Mutating a nanobody against an archaeal PIN domain protein

The site on this archaeal PIN domain-containing protein mixes acidic and basic side chains with nonpolar patches and exposed backbone. A binder must bury the nonpolar parts while replacing the hydrogen bonds that the polar groups otherwise make with water. All structures and binding effects here come from computational prediction, not from experiment.

Target: MKVNKVILDTNALLIPGKKGGRDIFSDLEHFLGSYDALIPSFVADEVRKLSETGRGQTKTAAKLALNQIIPKARLVEVDKGQRTVDSAILAFAQKSGAYVYTNDRGLRDRAKKRNILTIYISQKKYPKKSRHPKA

Starting nanobody: QVQLVESGGGLVQPGGSLRLSCVASGFTVSEASMNWFRQAPGKEREFVAGVYSGSGKTYYADSVKGRFTVSRDDAKNTVYLQMNSLKPEDTGVYYCKRGGTYRGGELWGQGTQVTVSS

Folding the sequences together gives this model.
């Protein structure tokens, strides 16, 4: 049975610790079945920064992610180089064949242009899979 | 069969040292991130230290930085946790965990007891 790979972005990692927080791993299992959650090192670094310099609910969610969420995923060292965080996520997704879990509409739109599938959570608590035209 | 087996726990005085081992079988340890957790009585399991997949870059909870060192020996398919300057608050059951939500669920070891008391 094929195991789907899913890259978690920073905002996805903050979901469990925010108001109305969700268990993103249960949602991913429901939607994908078996999956392997990947966290690139530059995403983990961004969460660490938020846990130190963030404010309010964001700081609390980042600390929860560092202690409870990130260690349950597969952390992969990835050299972002001079790319933006979003560009590095897309490059890693394309290289690895992974889905991208993100609620960022801009990142989802960019992923669609590159035929990268995304997963996101709507306000109605249901994960949705993006649809891409076949090339 | 995939499994993780921890060893090296014991009773130690404050300020002492212990080295925990986590031997992996059924998979190549360098192809996964590997993490140490601990659970004190009456508390939830908490992250301690880990190593990235591939590169072996390490990362630590704030409470153990500078005192604990995680390492990976790829030839022995083993992850270590060197614990120095131990404090009573380090007492708990230490678990090794393979990173990732993988087919068949989470992979945890059985745990090894560490007790720090005078």
């Amino acid at each position: 049975m094929k195991v789907n790979k899913v890259i978690l972005d920073t905002n996805a990692l903050l979901i469990p610790g925010k108001k109305g927080g969700r268990d993103i791993f249960s949602d991913l299992e429901h939607f994908l079945g078996s999956y392997d959650a990947l966290i690139p090192s530059f995403v983990a670094d961004e969460v660490r920064k938020l846990s130190e310099t963030g404010r309010g609910q964001t700081k609390t969610a980042a600390k929860l992610a560092l202690n409870q969420i990130i260690p349950k995923a597969r952390l992969v060292e990835v050299d972002k180089g001079q790319r933006t965080v979003d560009s590095a996520i897309l490059a890693f997704a394309q290289k690895s064949g992974a889905y991208v879990y993100t609620n960022d509409r801009g990142l989802r739109d960019r992923a669609k242009k590159r035929n990268i599938l995304t997963i996101y959570i709507s306000q109605k608590k249901y994960p949705k899979k993006s649809r891409h035209p076949k090339a | 069969q995939v499994q993780l087996v921890e060893s090296g726990g014991g009773l130690v005085q404050p300020g002492g040292s212990l080295r925990l081992s986590c031997v992996a079988s059924g998979f190549t340890v360098s192809e996964a991130s590997m993490n140490w957790f601990r659970q004190a009585p009456g508390k939830e399991r908490e992250f301690v230290a880990g190593v990235y997949s591939g590169s072996g870059k390490t990362y630590y909870a704030d409470s153990v930085k500078g005192r604990f060192t995680v390492s990976r020996d790829d030839a022995k398919n083993t992850v270590y946790l060197q614990m120095n300057s131990l404090k009573p608050e380090d007492t708990g059951v230490y678990y090794c965990k393979r990173g990732g939500t993988y087919r068949g669920g989470e992979l945890w070891g059985q745990g090894t007891q560490v007790t720090v008391s005078s």

Numbering is sequential along each chain, not by an antibody scheme. Residues belong to the binder unless marked as the target's. Each mutant is made from the running best, initially the starting nanobody, and compared with it.

Mutant 1. Ser53→Lys and Gly99→Tyr. Ser53, in CDR2, lies against target Arg74 and pairs backbones with target Leu75; Gly99, in CDR3, grazes target residues 71–74. Bearing these substitutions, the binder is predicted to bind much less strongly. No reliable pose emerges. Lysine may repel the arginine, and tyrosine may not fit.

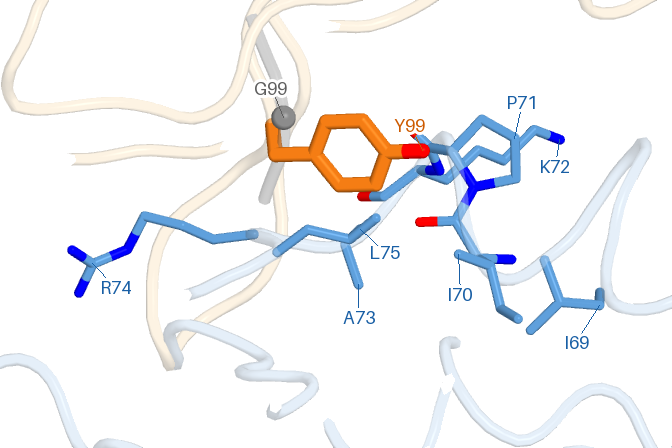
Gly99→Tyr overlaid on the earlier pose beside target Ile69 to Leu75, with the old side chain gray, the new one orange and target residues blue. Each close-up shows one of several predicted models, with close polar atoms joined by dashes; the discussion ignores those that don't recur across predictions.

Mutant 2. Ser33→Thr and Glu106→Asp. Ser33, in CDR1, hydrogen-bonds to the backbone of target Ala73 and Leu75; Glu106 only brushes target Lys72. Following these mutations, the binder is expected to bind far less tightly. Its placement is uncertain. Threonine keeps the hydroxyl, but its extra methyl may crowd the target backbone.

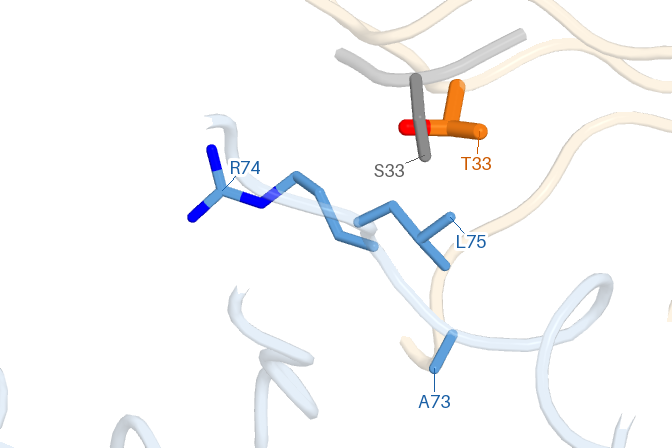
Ser33→Thr with target Ala73, Arg74 and Leu75.

Mutant 3. Tyr52→Arg and Lys57→Leu. In CDR2, Tyr52 rests on target Ser41, Leu75 and Glu77, and Lys57 also meets that glutamate. With this pair, the modelled binder holds the target much less firmly. It finds no dependable pose, perhaps because it gives up both an aromatic surface and a well-placed positive charge.

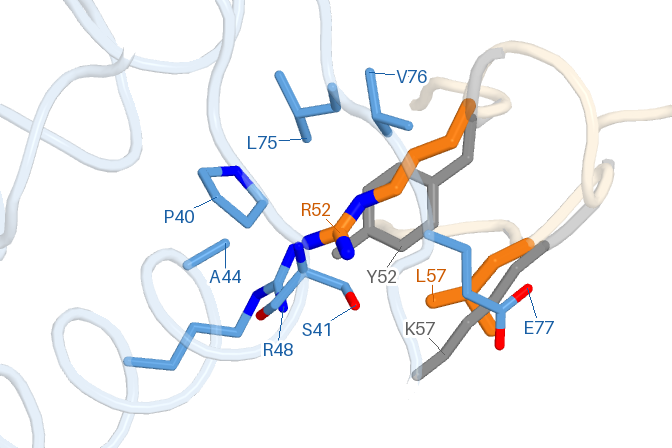
Tyr52→Arg and Lys57→Leu overlaid on the earlier pose, near target Ser41, Arg48, Leu75 and Glu77.

Mutant 4. Ser33→Thr and Gly100→Ser. Ser33 bonds to the target backbone, and Gly100 pairs its own backbone with that of target Lys72. For predicted binding, the combination is severely detrimental. The pose is unresolved. Both mutants carrying Thr33 fare badly, which casts suspicion on it and leaves the effect of Ser100 unclear.

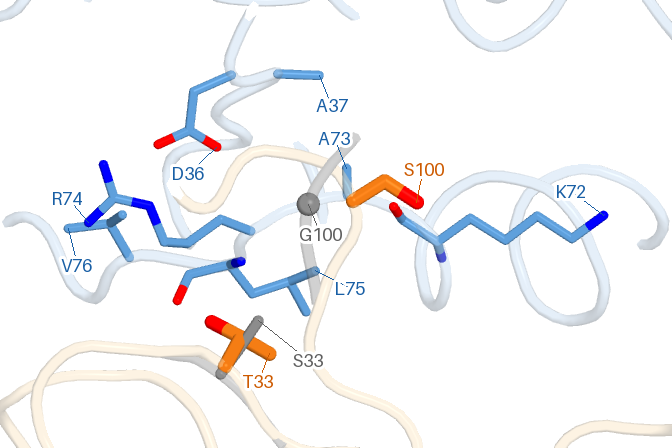
Gly100→Ser and Ser33→Thr overlaid on the earlier pose, with target Asp36, Ala37 and Lys72 to Val76.

Mutant 5. Glu31→Gln and Ser55→His. The backbone of Glu31 bonds to target Arg74, and Ser55 bonds to target Glu77. The thing to know about this pair is that it weakens the computed interaction. No trustworthy pose results. Losing an acid near the arginine could matter, as could replacing a compact hydroxyl with a ring.

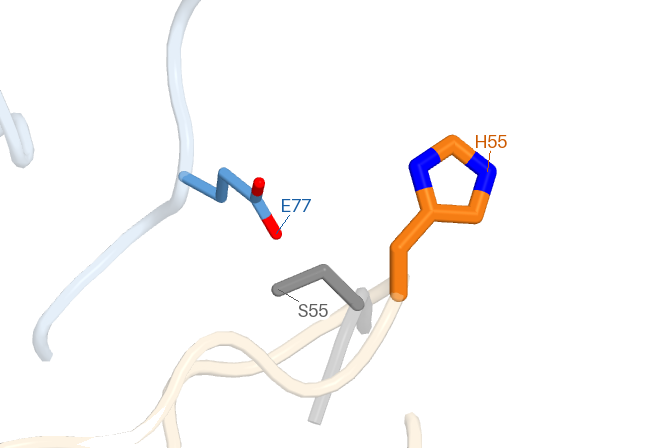
Ser55→His beside target Glu77.

Mutant 6. Ser53→Glu and Arg103→Gly. Ser53 sits against target Arg74, and Arg103, in CDR3, against target Ser34. Bearing these substitutions, the binder is predicted to bind much more strongly, and it becomes the running best. Glu53 forms a salt bridge with the arginine, touches target Val76 and keeps its backbone pairing, although Glu31 loses its bond. Gly103 bonds through its backbone to target Ser34, while Gly100 and Thr101 gain bonds to target Ala37 and Asp36, respectively. Charge matching and a more closely seated CDR3 may both contribute.

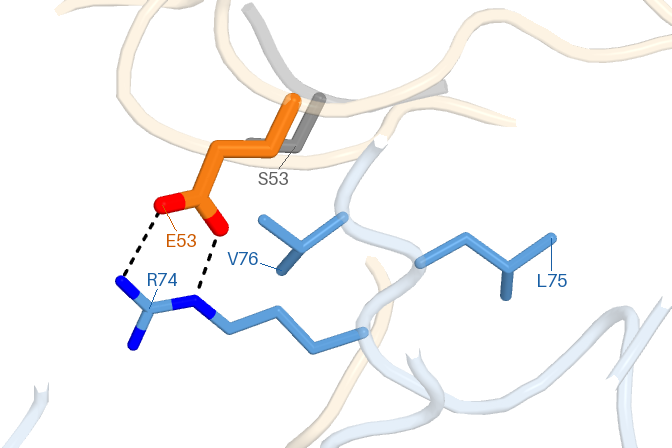
Ser53→Glu with target Arg74, Leu75 and Val76.

Mutant 7. Gly99→Glu and Tyr102→Asp. Gly99 skims target residues 72–74; Tyr102 nestles among target Phe25, Tyr35, Ala37, Lys72 and Ala73. Following these mutations, the binder is expected to bind far less tightly. No pose is convincing. Burying carboxylates near backbone and nonpolar groups is probably costly.

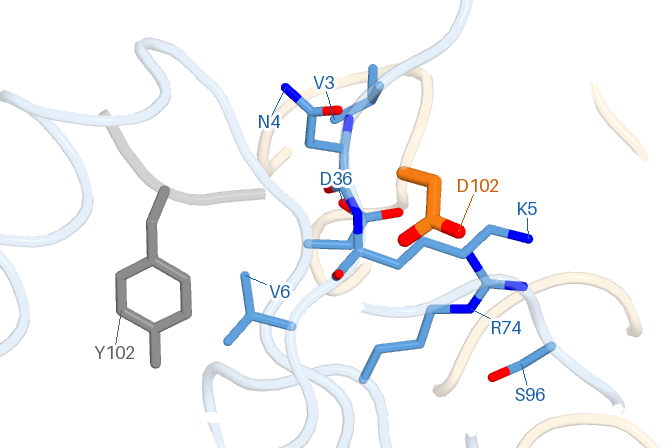
Tyr102→Asp overlaid on the earlier pose, with target Val3 to Val6, Asp36, Arg74 and Ser96.

Mutant 8. Ser33→Glu and Asn35→Tyr. Both original residues hydrogen-bond to target backbone, Ser33 at Ala73 and Leu75, and Asn35 at Pro71. With this pair, the modelled binder holds the target much less firmly. Its position is unsettled. Larger side chains probably cannot reproduce these short-reach bonds.

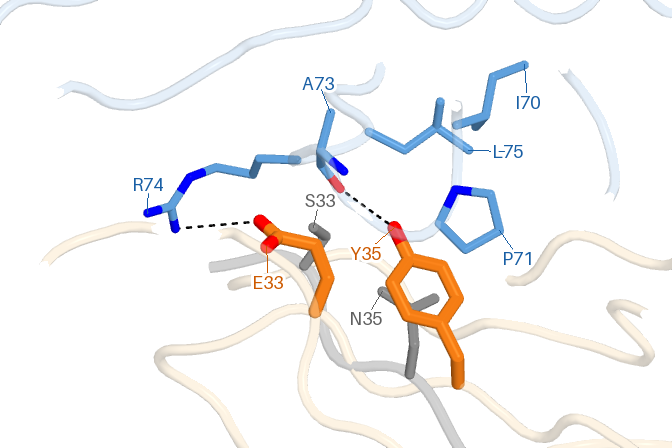
Ser33→Glu and Asn35→Tyr with target Ile70, Pro71 and Ala73 to Leu75.

Mutant 9. Tyr59→Phe and Thr101→Lys. Tyr59 leans on target Leu75, and Thr101 hydrogen-bonds to target Asp36. For predicted binding, the pair is roughly neutral, and the running best stays. Phe59 keeps the leucine contact, suggesting that the ring matters more than the hydroxyl. Lys101 loses the aspartate bonds and forms no salt bridge, so those bonds appear dispensable.

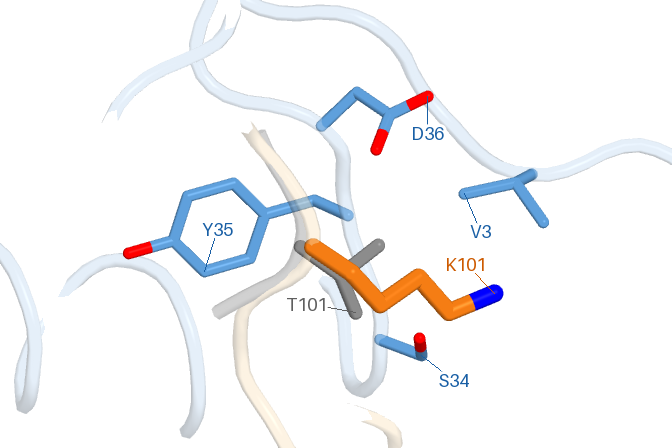
Thr101→Lys near target Val3, Ser34, Tyr35 and Asp36.

Mutant 10. Lys57→Arg and Tyr102→Asn. Lys57 touches target Glu77; Tyr102 fills the patch around target Phe25 and pairs backbones with target Tyr35. The thing to know about this pair is that it strengthens the computed interaction, making it the running best. Arg57 forms salt bridges with target Asp45 and Glu77, and Glu53 gains a backbone bond to the latter. Asn102 makes little contact, but Thr101 now reaches target Phe25. Arginine's broad charged group plausibly outweighs the lost ring, though neither mutation is tested alone.

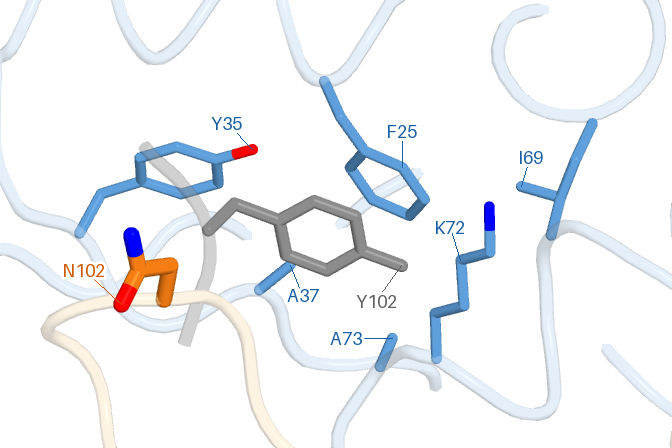
Tyr102→Asn with target Phe25, Tyr35, Ala37, Ile69, Lys72 and Ala73.

Mutant 11. Gly99→Thr and Gly100→Leu. Gly99 passes lightly over target residues 72–74, and Gly100 bonds to the backbone of target Lys72. Bearing these substitutions, the binder is predicted to bind much less strongly. It has no credible pose. The loop may need glycine's small size or unusual backbone angles here.

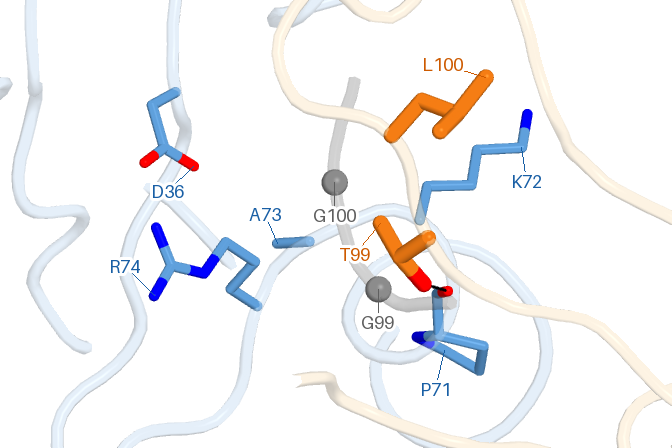
Gly99→Thr and Gly100→Leu with target Asp36 and Pro71 to Arg74.

Mutant 12. Gly100→Tyr and Asn102→Ser. Gly100 pairs with target Lys72, while Asn102 just grazes target Tyr35. Following these mutations, the binder is expected to bind far less tightly. Tyr100 lies against target Asp36, and Ser102 contributes little contact. Both residue 100 and Lys97 lose their bonds to the backbone of target Lys72, suggesting that a side chain here displaces the loop.

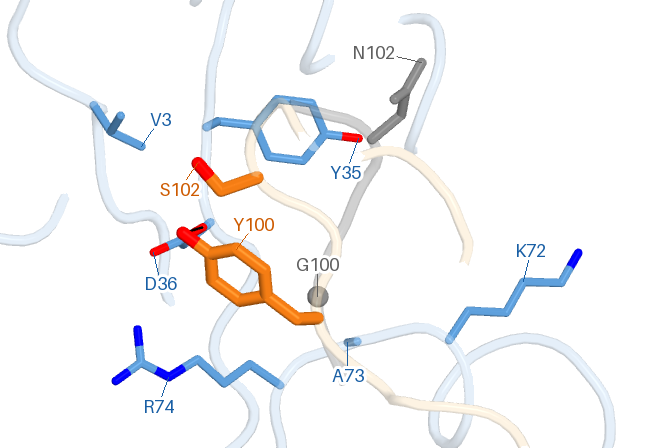
Gly100→Tyr and Asn102→Ser with target Val3, Tyr35, Asp36 and Lys72 to Arg74.

Mutant 13. Glu53→Lys and Asn102→Tyr. Glu53 forms the salt bridge with target Arg74; Asn102 sits loosely by target Tyr35. With this pair, the modelled binder holds the target much less firmly. No clear pose appears. Charge reversal beside the arginine is the likelier cause, since Tyr102 is accommodated in earlier designs and Lys53 also accompanies the loss in mutant 1.

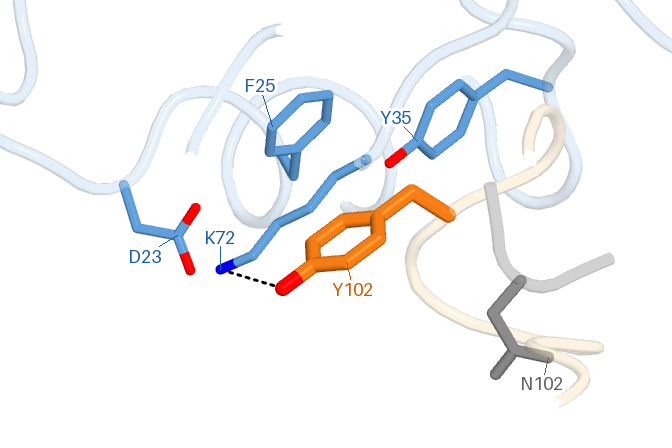
Asn102→Tyr with target Asp23, Phe25, Tyr35 and Lys72.

Mutant 14. Ser33→Leu and Gly104→Arg. Ser33 bonds to the backbone of target Leu75, and Gly104 brushes target Val3, Tyr35 and Asp36. For predicted binding, the pair is severely detrimental. The binder cannot be placed reliably. Leucine lacks the hydroxyl and, like threonine and glutamate, may be too large for position 33; Arg104 could also interfere.

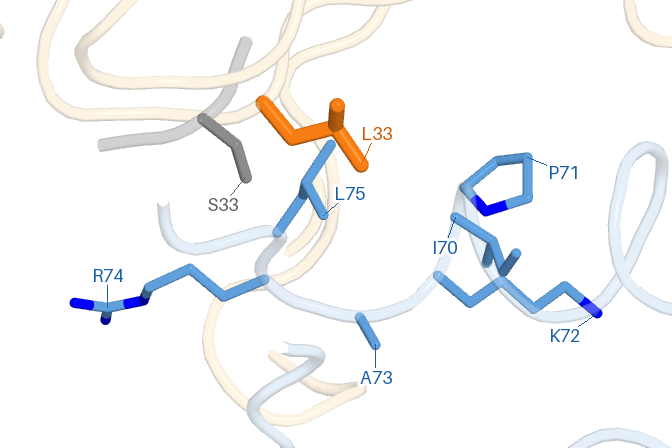
Ser33→Leu beside target Ile70 to Leu75.

Mutant 15. Gly99→Gln and Gly103→Asn. Both glycines make only slight contact, Gly99 near target Ala73 and Gly103 near target Ser34. The thing to know about this pair is that it greatly weakens the computed interaction. Gln99 bonds to the backbone of target Ile70 and Ala73, and Asn103 to target Tyr35 and Asp36. However, the pose shifts, and Ser33 and Asn35 lose their bonds to the target backbone. The new bonds seem a poor trade for those CDR1 anchors.

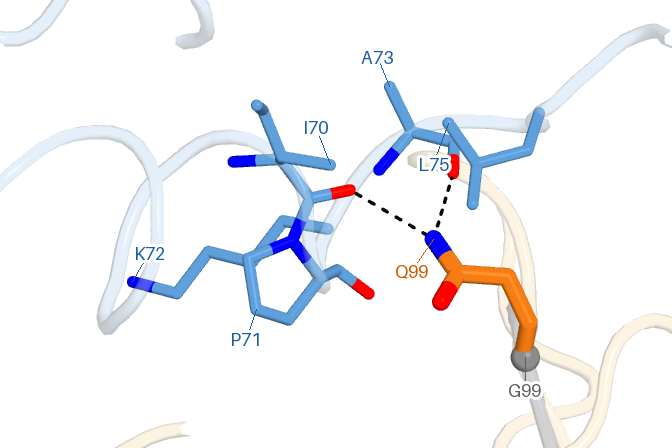
Gly99→Gln, with the old binder overlaid on the new pose, near target Ile70 to Ala73 and Leu75.

Mutant 16. Tyr52→Lys and Gly99→Lys. Tyr52 covers target Ser41 and residues 75–77; Gly99 lies near target Lys72 and Arg74. Bearing these substitutions, the binder is predicted to bind much less strongly. The pose is indeterminate. As in mutant 3, a flexible cation may be a poor replacement for the ring, and position 99 again gains bulk.

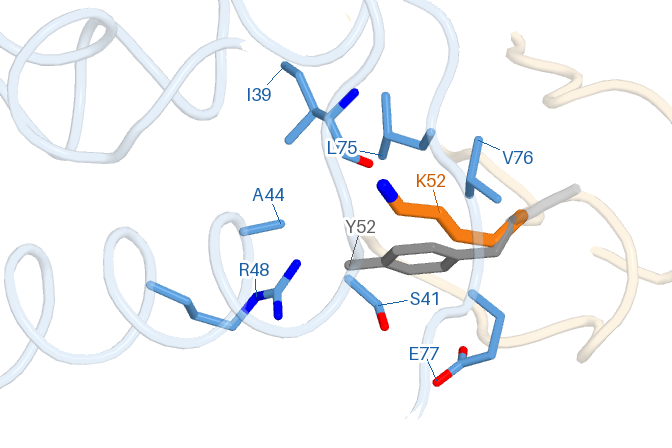
Tyr52→Lys overlaid on the earlier pose, near target Ser41, Arg48 and Leu75 to Glu77.

Mutant 17. Thr101→Leu and Gly103→Ser. Thr101 touches target Phe25 and bonds to the backbone of target Tyr35; Gly103 skims target Ser34. Following these mutations, the binder is expected to bind less tightly. Leu101 contacts target Phe25, Lys72 and Ala73, and Ser103 meets target Glu29. The added packing does not explain the decline, though the lost hydrogen bond or reduced loop flexibility might.

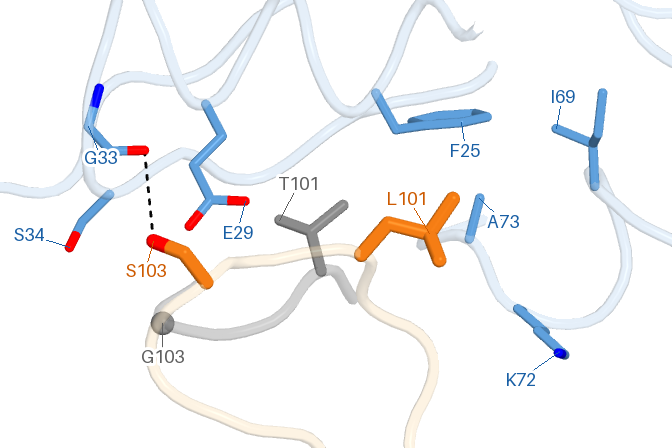
Thr101→Leu and Gly103→Ser with target Phe25, Glu29, Ser34, Lys72 and Ala73.

Mutant 18. Gly56→Ser and Asn102→Tyr. Gly56, in CDR2, has no lasting target contact, and Asn102 hardly meets target Tyr35. With this pair, the modelled binder holds the target more firmly and becomes the running best. Tyr102 returns to the patch formed by target Phe25, Tyr35, Ala37, Lys72 and Ala73, displacing Thr101, while Gly100 regains its backbone bond to target Ala37. Ser56 still makes no steady contact. The restored ring is the likelier source of the gain, although Ser56 could act indirectly.

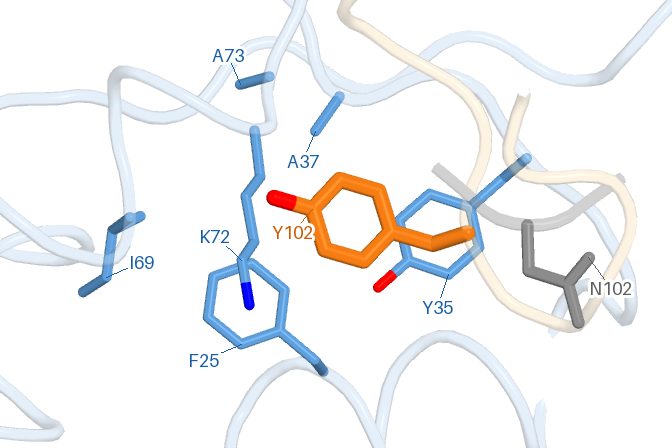
Asn102→Tyr among target Phe25, Tyr35, Ala37, Ile69, Lys72 and Ala73.

Mutant 18 is the best design overall. It carries Ser53→Glu, Gly56→Ser, Lys57→Arg and Arg103→Gly, has a confidently modelled interface, and is predicted to bind far more strongly than the starting nanobody.

Final nanobody: QVQLVESGGGLVQPGGSLRLSCVASGFTVSEASMNWFRQAPGKEREFVAGVYEGSSRTYYADSVKGRFTVSRDDAKNTVYLQMNSLKPEDTGVYYCKRGGTYGGGELWGQGTQVTVSS

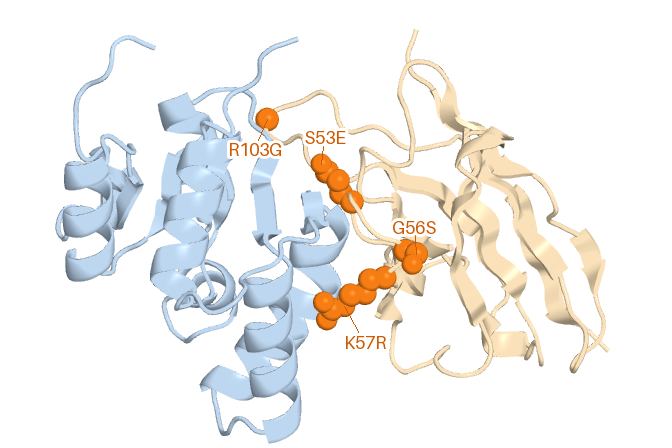
The final complex, with the target pale blue, the binder pale orange and side chains that differ from the start as orange spheres.

The predictions favor a binder that lies close along the backbone of target residues 71–77. Small polar Ser33 and Asn35 bond to that backbone, while Gly99 and Gly100 appear to let CDR3 approach it. Aromatic rings cover the nonpolar surfaces: Phe37 and Phe47 at target Pro71, Tyr52 and Tyr59 at target Leu75, and Tyr102 beside target Phe25 and Tyr35. Phenylalanine also seems acceptable at 59. The favored charges are locally matched, with Glu53 facing target Arg74 and Arg57 reaching target Asp45 and Glu77, despite target Arg48 nearby. Ser55 adds a hydrogen bond to target Glu77, and glycine suits position 103.

The predictions disfavor larger residues at 33, any side chain at 99 or 100, a positive charge at 52 or 53, and new contacts gained at the expense of the backbone bonds. Because every mutant changes two residues, these preferences are inferences from recurring patterns and modelled contacts.